Nanobody variants against a Bacteroidota HNH domain-containing protein

The target is an HNH domain-containing protein from Bacteroidota, possibly a single domain of the full chain.

Target sequence: MMTENQIEFLRLHIIEQENYENIAEMLAVDRSTLSAWYEELKEERLAIAAIRNLWGRKKIKMEFSDFYKWYNSQDRNCLYCEITENEIKELIDTGRLQTKRLATRGKKLELDRKQPDLEYDDFNNLALACYWCNNAKTDTFSEEEFFKVGKVFKDIWKQRLAENKI

Starting nanobody: QLQLVESGGGLVQPGGSLRLSCEASGFTFRFDDMGWYRQAPGKQRELVAYITSRGSTNYADSVKGRFTISRDNAKNTVYLQMNSLRPEDTAIYYCAKYFILLGVRLVSYWGKGTPVTVSS

Predicted starting complex, target first:
Amino acid sequence: MMTENQIEFLRLHIIEQENYENIAEMLAVDRSTLSAWYEELKEERLAIAAIRNLWGRKKIKMEFSDFYKWYNSQDRNCLYCEITENEIKELIDTGRLQTKRLATRGKKLELDRKQPDLEYDDFNNLALACYWCNNAKTDTFSEEEFFKVGKVFKDIWKQRLAENKI
Amino acid sequence: QLQLVESGGGLVQPGGSLRLSCEASGFTFRFDDMGWYRQAPGKQRELVAYITSRGSTNYADSVKGRFTISRDNAKNTVYLQMNSLRPEDTAIYYCAKYFILLGVRLVSYWGKGTPVTVSS
């Protein structure tokens, strides 16, 4: 269970990228305390770092703190086929969906541009999409065109989810 | 530069009304939850109301039905309409900007405060 000061440390360090000297003064703690929290909160800071890595890889033009807020405000379902991360996990865990791709791809929703020829510079042009929709759409199809494809995937996913029987 | 500028405080008689405003700058206001806190002399700062980025509101029990928090994203402003004011509402009122991290709402910036005095 994290204290408010530990969560504030993560915000200042990971989100705002403040140095340890300033954070220690702001929180009225020793720098050694911050080092201990850094190691204690590894799982939490790696989760935030994954979002920063996404932000960097896609060369998102908005500030990281705004992208972080936007990303966490999104429903965790694919824009096109509506499958959720929980449904993807269920299908994988029960063997009703198998991929030989990298272990980190397919399990989580991916960032997609609705208009693929534009930069990553407008939140209204960003959405989350599952691996299968994102990989099929790429930069070739419009949002409107791909909703038609997404409907077919949605029906397939619904069928697989309903097949879980026994 | 991040700023929260409160206005609208003052002296008012019991039963009266005031409208506090907090104008924000230096951040993307529409993504942030905002709140109003107050601190009476000798007491701890307490939450009065907050409003989420999506417009959902929450109120302290002591002000429910009398106070209304609202926001205008076009003006980067959050408001507190205070009706049926009582002497116990006397305090310095602070605007607060939140940041949500790991499901916890943290106050990430405080305004300087605006005094409200309710007395006959």
């Amino acid at each position: 269970m994290m204290t408010e000061n530990q969560i504030e440390f993560l915000r200042l360090h990971i989100i705002e990228q403040e140095n340890y000297e300033n954070i220690a003064e702001m929180l009225a703690v020793d720098r050694s305390t911050l080092s201990a929290w850094y190691e204690e909160l590894k799982e939490e800071r790696l989760a935030i770092a994954a979002i920063r890595n996404l932000w960097g890889r896609k060369k998102i033009k908005m500030e990281f703190s705004d992208f972080y807020k936007w990303y966490n405000s999104q429903d965790r379902n694919c824009l096109y086929c509506e499958i959720t991360e929980n449904e993807i996990k269920e299908l994988i865990d029960t063997g009703r969906l198998q991929t030989k791709r990298l272990a980190t791809r397919g399990k989580k929703l991916e960032l997609d541009r609705k208009q693929p020829d534009l930069e990553y510079d407008d939140f209204n042009n960003l959405a989350l999409a599952c691996y299968w929709c994102n990989n099929a759409k790429t930069d070739t199809f419009s949002e409107e065109e791909f909703f038609k494809v997404g409907k077919v995937f949605k029906d397939i996913w619904k069928q697989r989810l309903a097949e879980n029987k026994i | 530069q991040l700023q929260l500028v409160e206005s609208g405080g003052g002296l008012v008689q019991p039963g009266g009304s005031l409208r506090l405003s907090c104008e924000a700058s230096g951040f993307t206001f529409r993504f942030d939850d905002m709140g109003w806190y107050r601190q009476a002399p000798g007491k701890q700062r307490e939450l009065v109301a907050y409003i989420t980025s999506r417009g959902s509101t929450n109120y302290a029990d002591s002000v429910k039905g009398r106070f209304t928090i609202s926001r205008d994203n076009a003006k980067n402003t959050v408001y507190l309409q205070m009706n049926s004011l009582r002497p116990e509402d006397t305090a310095i009122y602070y605007c607060a900007k939140y940041f949500i991290l790991l499901g916890v709402r943290l106050v990430s910036y405080w305004g300087k405060g605006t005094p409200v005095t309710v007395s006959s």

Numbering runs sequentially along each chain and follows no antibody scheme. The site is mostly helical, with hydrophobic target residues (I7, L10, I15, I48, Y68, F123) among charged ones (E4, E8, R11, E44, D66, K69) and a loop carrying D75. The starting nanobody meets it through T28, F31 and D32 in CDR1, R54 in CDR2, and a hydrophobic stretch of CDR3 from F99 to L106.

All structures and outcomes here are predictions from a structural model, unverified by experiment. Each step is compared with the reference, the best design up to that point.

Step 1. As a result of M34->L + I100->V + L106->F, predicted affinity is neither gained nor lost. Position 34 in CDR1 makes no lasting target contact with either side chain. In CDR3, V100 only grazes the target, as I100 does, and F106 takes over leucine's place against target E4 and I7. Neighbouring CDR3 residues give up some packing on target M2, R11 and K69, with no evident net cost. The starting design remains the reference.

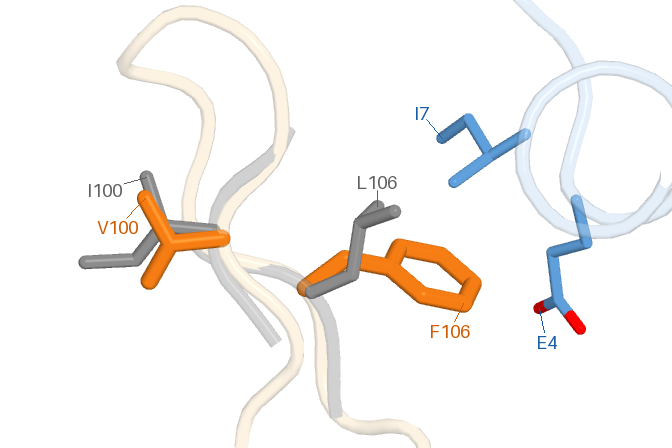
L106->F and I100->V with target E4 and I7, the old binder laid onto the new pose; old side chains are gray, new ones orange and target residues blue. These views use one predicted model apiece and draw its polar contacts as dashes; the discussion ignores those that don't recur across predictions.

Step 2. On this prediction, F99->E would make binding weaker. In the reference, this CDR3 phenylalanine lies against target R11, I15, Y68 and K69. The variant cannot be placed reliably, so its contacts are unknown. Glutamate might seem to suit the two basic residues, but their charge probably cannot repay the loss of a large nonpolar ring.

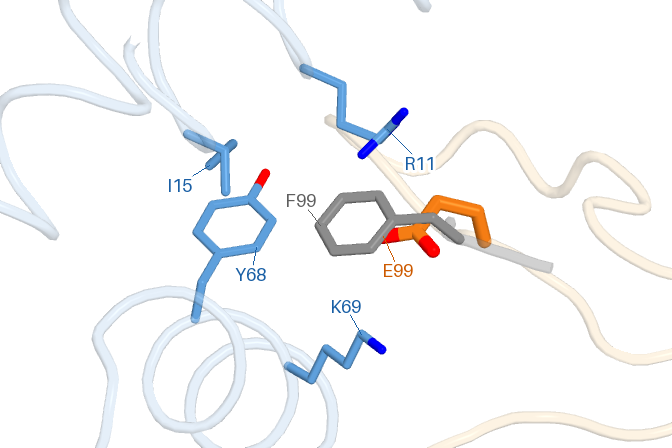
F99->E with target R11, I15, Y68 and K69.

Step 3. F31->L + L101->Y + L102->D — predicted call: worse. In the reference, binder F31 rests on target F123, L101 sits among target I7, L10, R11, I48 and Y68, and L102 meets target M2 and E44. The model finds no convincing arrangement for the variant. Crowding at 101 and an acid near target E44 are both plausible causes, which this step cannot separate.

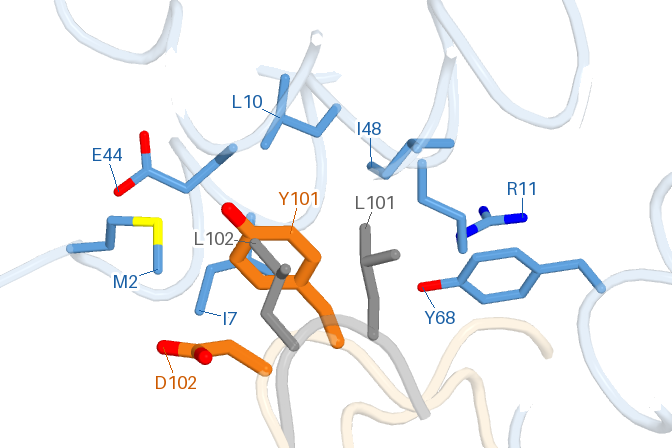
L101->Y and L102->D, laid onto the earlier design's pose, with target M2, I7, L10, R11, E44, I48 and Y68.

Step 4. With F31->L alone, modelled affinity stays about the same. Leucine keeps the CDR1 contact with target F123 and also lies against D66. The aromatic ring appears dispensable, which makes this mutation an unlikely cause of the loss in step 3. The reference is unchanged.

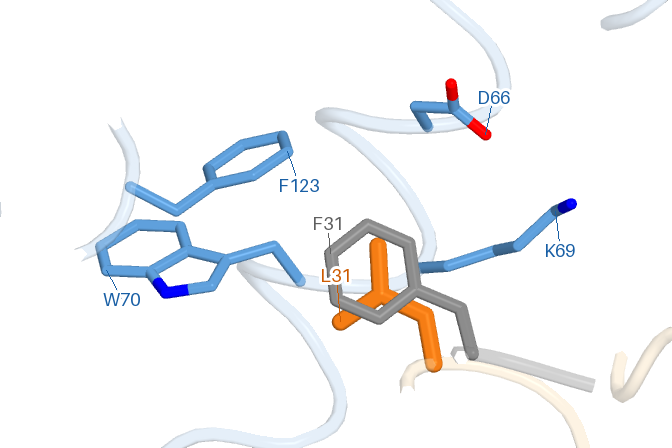
F31->L with target D66, K69, W70 and F123.

Step 5. On this prediction, L106->K would make binding no different. Lysine still lies against target E4 and adds a salt bridge to it, but leaves I7. Elsewhere, binder T28 gains packing on target D66, while F99 and L101 lose target K69 and R11, respectively. The new charge pair may simply offset the lost packing, and the mutation is not kept.

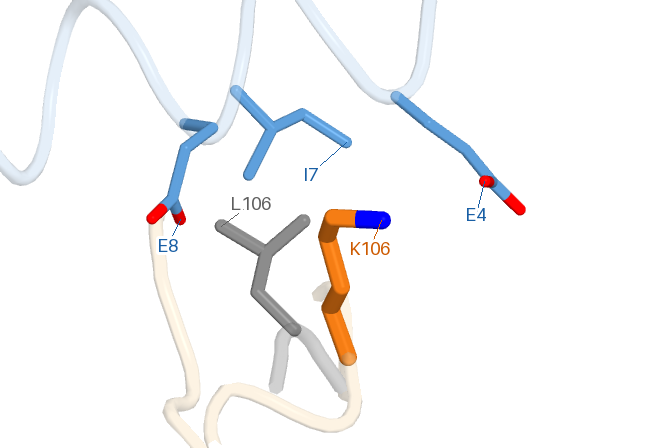
L106->K with target E4, I7 and E8.

Step 6. L101->Y — predicted call: far worse. Leucine occupies the largely hydrophobic cluster of target I7, L10, R11, I48 and Y68, whereas the tyrosine variant has no dependable pose. A long, rigid ring with a polar tip is probably too much for this space. This mutation alone could account for the decline in step 3.

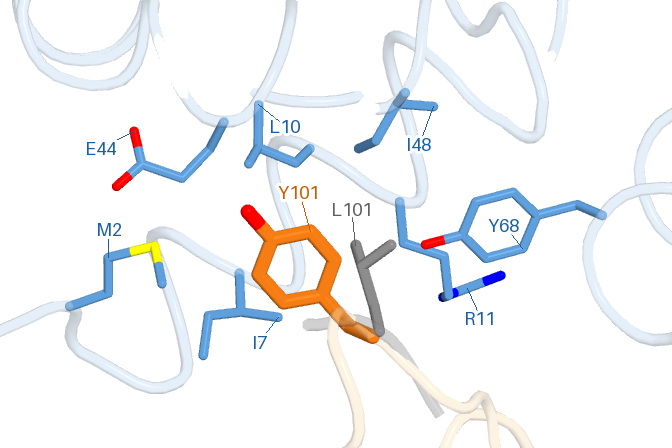
L101->Y, laid onto the earlier design's pose, with target M2, I7, L10, R11, E44, I48 and Y68.

Step 7. As a result of L101->I, computed affinity neither rises nor falls. Isoleucine reaches the same target residues as leucine. Taken with step 6, this suggests that the position needs an aliphatic side chain of about this volume and is indifferent to where it branches. The reference keeps L101.

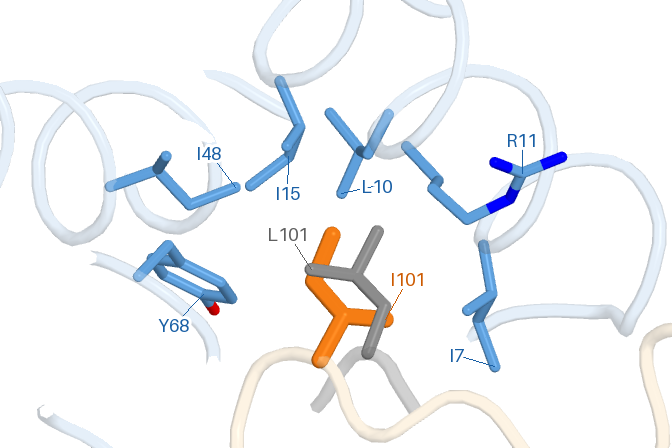
L101->I with target I7, L10, R11, I15, I48 and Y68.

Step 8. On this prediction, L106->Y would make binding stronger. Tyrosine stays on target I7, trades E4 for E8, and hydrogen bonds to E8 and R11. Since phenylalanine brings no gain in the step 1 combination, the hydroxyl is the likely difference. Among other adjustments, binder L101 exchanges target R11 for I15, and L102 gains a backbone hydrogen bond to target Y68. This variant becomes the reference.

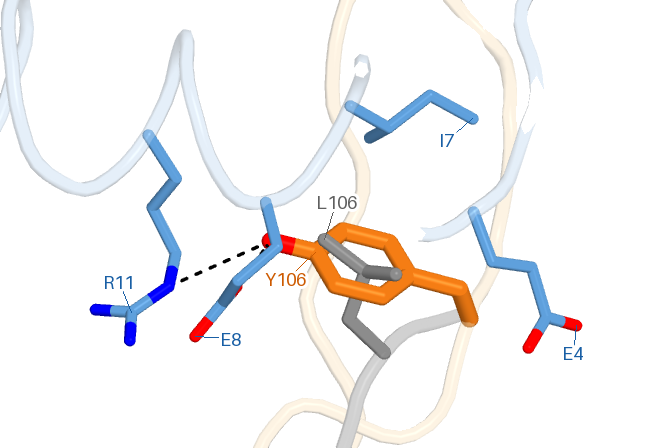
L106->Y with target E4, I7, E8 and R11.

Step 9. I100->V — predicted call: no difference. Isoleucine only brushes target Y68, and valine is similarly loose against Y68 and N72, while binder L102 picks up target I48. Removing a carbon from such a lightly engaged side chain seems to matter little. The reference keeps I100.

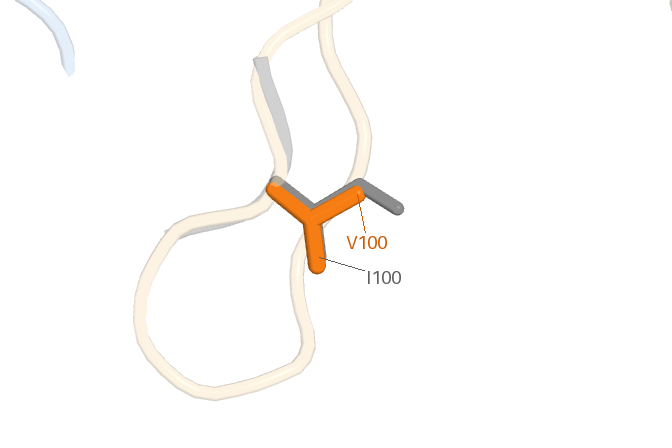
I100->V, with no target residue close enough to be drawn.

Step 10. As a result of I100->F, predicted affinity is lost. The ring finds no real packing and only skims target Y68 and N72. Binder L102 regains target M2 but loses its backbone hydrogen bond to Y68, and T28 no longer packs against target D66. The extra bulk may unsettle CDR3 in a way that isoleucine and valine do not.

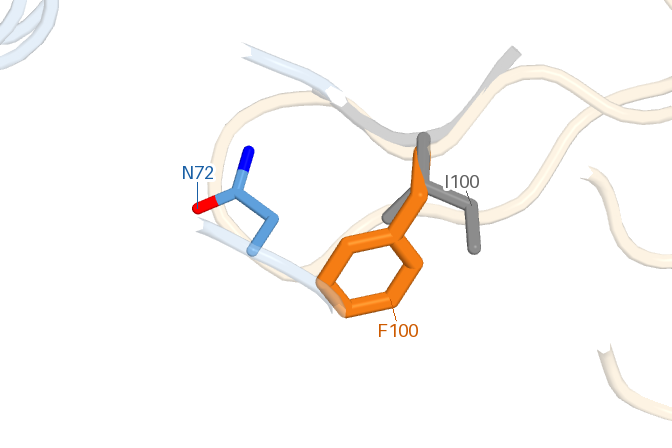
I100->F with target N72.

Step 11. In the model, F31->R would leave binding much as it is. F31 now lies against target D66, K69, W70 and F123, and arginine keeps all but W70, presumably through its long aliphatic stem. The pose shifts: binder I100 engages target Y68 and N72, and F99 trades target K69 for I7. Position 31 again looks tolerant, and the reference stands.

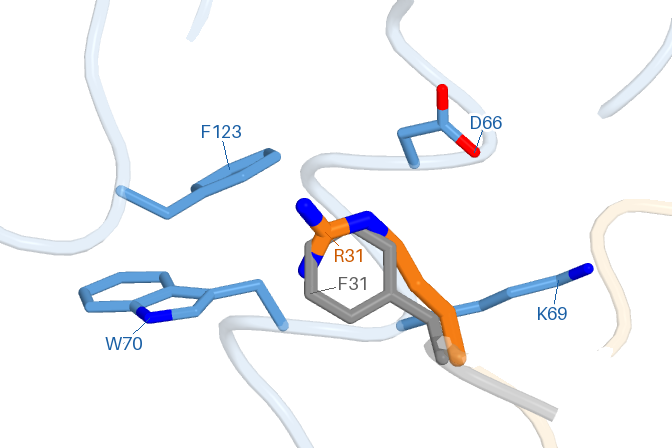
F31->R with target D66, K69, W70 and F123.

Step 12. T28->K — predicted call: worse. This CDR1 threonine both touches target D66 and hydrogen bonds to it. Lysine keeps the contact, but loses the bond and forms no salt bridge in its place. A short, well-placed hydroxyl apparently serves better here than an opposite charge on a flexible chain.

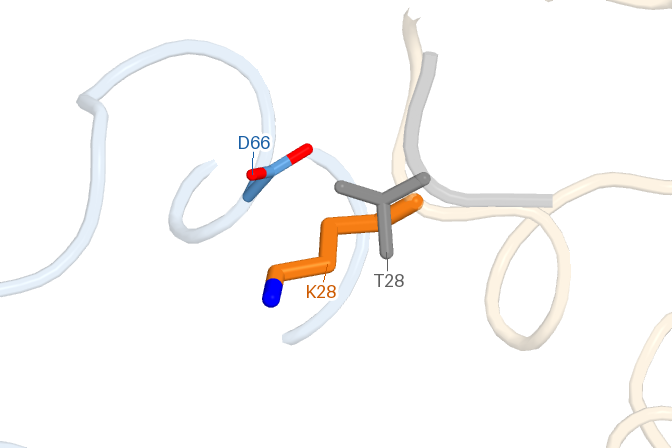
T28->K with target D66.

Step 13. As a result of S108->N, predicted affinity is gained. This CDR3 serine rests against target R11, while asparagine makes only glancing contact with E8 and R11. Binder L102 gains target I48, and Y106 loses its hydrogen bond to target R11. These contacts do not explain the improvement. N108 joins Y106 in the reference.

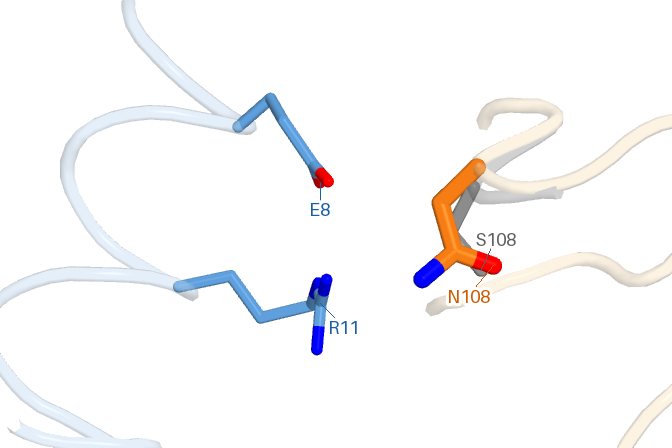
S108->N with target E8 and R11.

Step 14. On this prediction, F31->L + I100->V + L102->S would make binding stronger. The pose shifts, with L31 keeping target D66 and K69 but leaving F123. S102 merely grazes target A47, giving up leucine's packing on E44 and I48 and its backbone hydrogen bond to Y68. V100 now makes such a bond to Y68 and lies against target N72. Binder L101 moves from target I7 and L10 toward E44, while F99 trades target K69 for I7. The mutations at 31 and 100 are neutral alone on earlier references, so the smaller residue at 102 may let the loop reseat, but no variant isolates it. All three are carried forward.

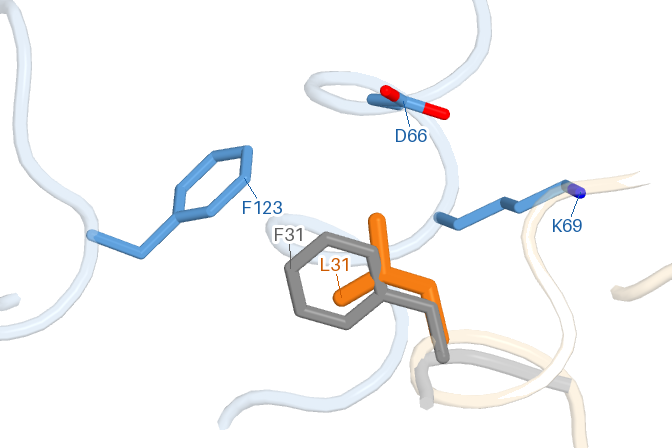
F31->L with target D66, K69 and F123.

Step 15. R54->D — predicted call: worse. In the reference, this CDR2 arginine lies along target S73 and forms a salt bridge with D75. Aspartate holds no stable contact, probably because it is much shorter and carries the same charge as D75. The reference keeps R54.

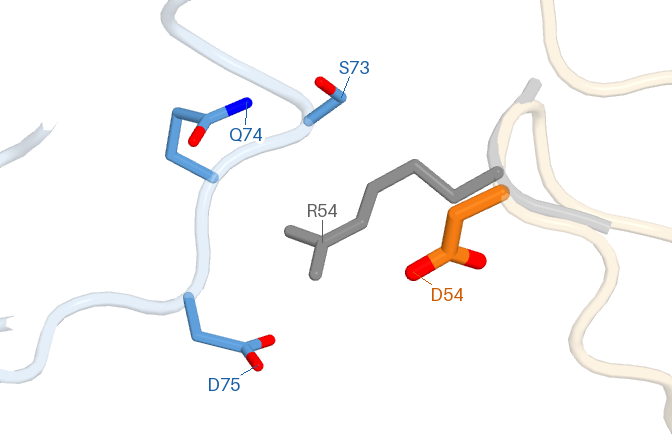
R54->D with target S73, Q74 and D75.

Step 16. As a result of F99->H, a large amount of predicted affinity is lost. Phenylalanine spans target I7, R11, I15 and Y68, and histidine retains only R11. The pose shifts, with binder V100 losing target Y68 and N72, and L101 sliding from target E44 toward I7, L10 and I15. As with glutamate in step 2, a smaller, more polar side chain seems unable to cover this patch, even when it is aromatic.

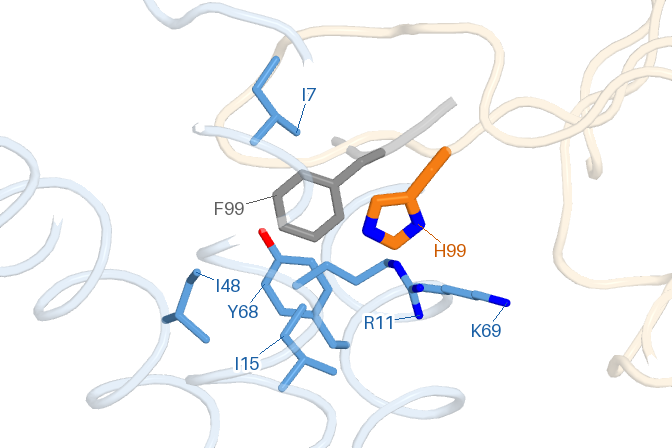
F99->H with target I7, R11, I15, I48, Y68 and K69.

The best design overall is the step 14 variant, which carries F31->L + I100->V + L102->S + L106->Y + S108->N. It is predicted to bind far better than the start, and its interface is modelled with confidence.

Final nanobody: QLQLVESGGGLVQPGGSLRLSCEASGFTFRLDDMGWYRQAPGKQRELVAYITSRGSTNYADSVKGRFTISRDNAKNTVYLQMNSLRPEDTAIYYCAKYFVLSGVRYVNYWGKGTPVTVSS

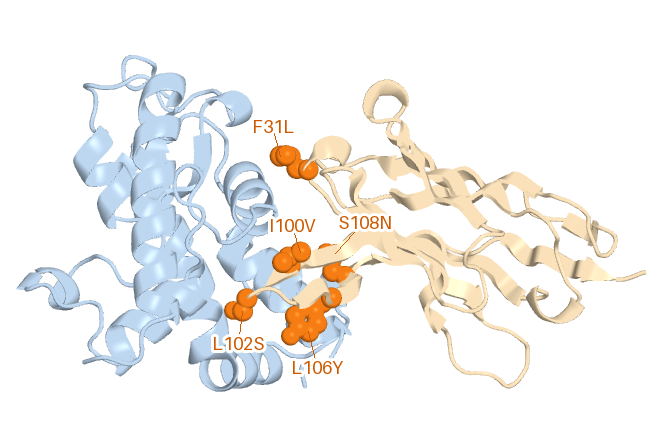
The whole final complex, with the target in pale blue, the binder in pale orange and the side chains that differ from the start as orange spheres.

Against this target, the predictions favor a hydrophobic CDR3 core of the appropriate size. Phenylalanine at binder position 99 covers target I7, R11, I15 and Y68. Leucine at 101 meets target E44 and I48, and isoleucine does as well in the earlier pose. Position 100 suits valine or isoleucine, with V100 making a backbone hydrogen bond to target Y68 in the final design. Serine at 102 is favored in combination with L31 and V100. Tyrosine is the best residue tried at 106, although it ends up against target M2 and I7 without its earlier hydrogen bonds.

Around that core, the predictions favor matched polar partners: binder T28 hydrogen bonded to target D66, binder R54 paired with target D75, and binder N108, which hydrogen bonds to target E8 in the final model. Binder D32 also forms a salt bridge with target K69, and framework W110 hydrogen bonds to target E4, though neither is varied here. Position 31 is permissive, accepting phenylalanine, leucine or arginine. The changes to avoid, on these predictions, are polar or charged replacements at 99, bulky aromatics at 100 or 101, lysine at 28 and an acid at 54.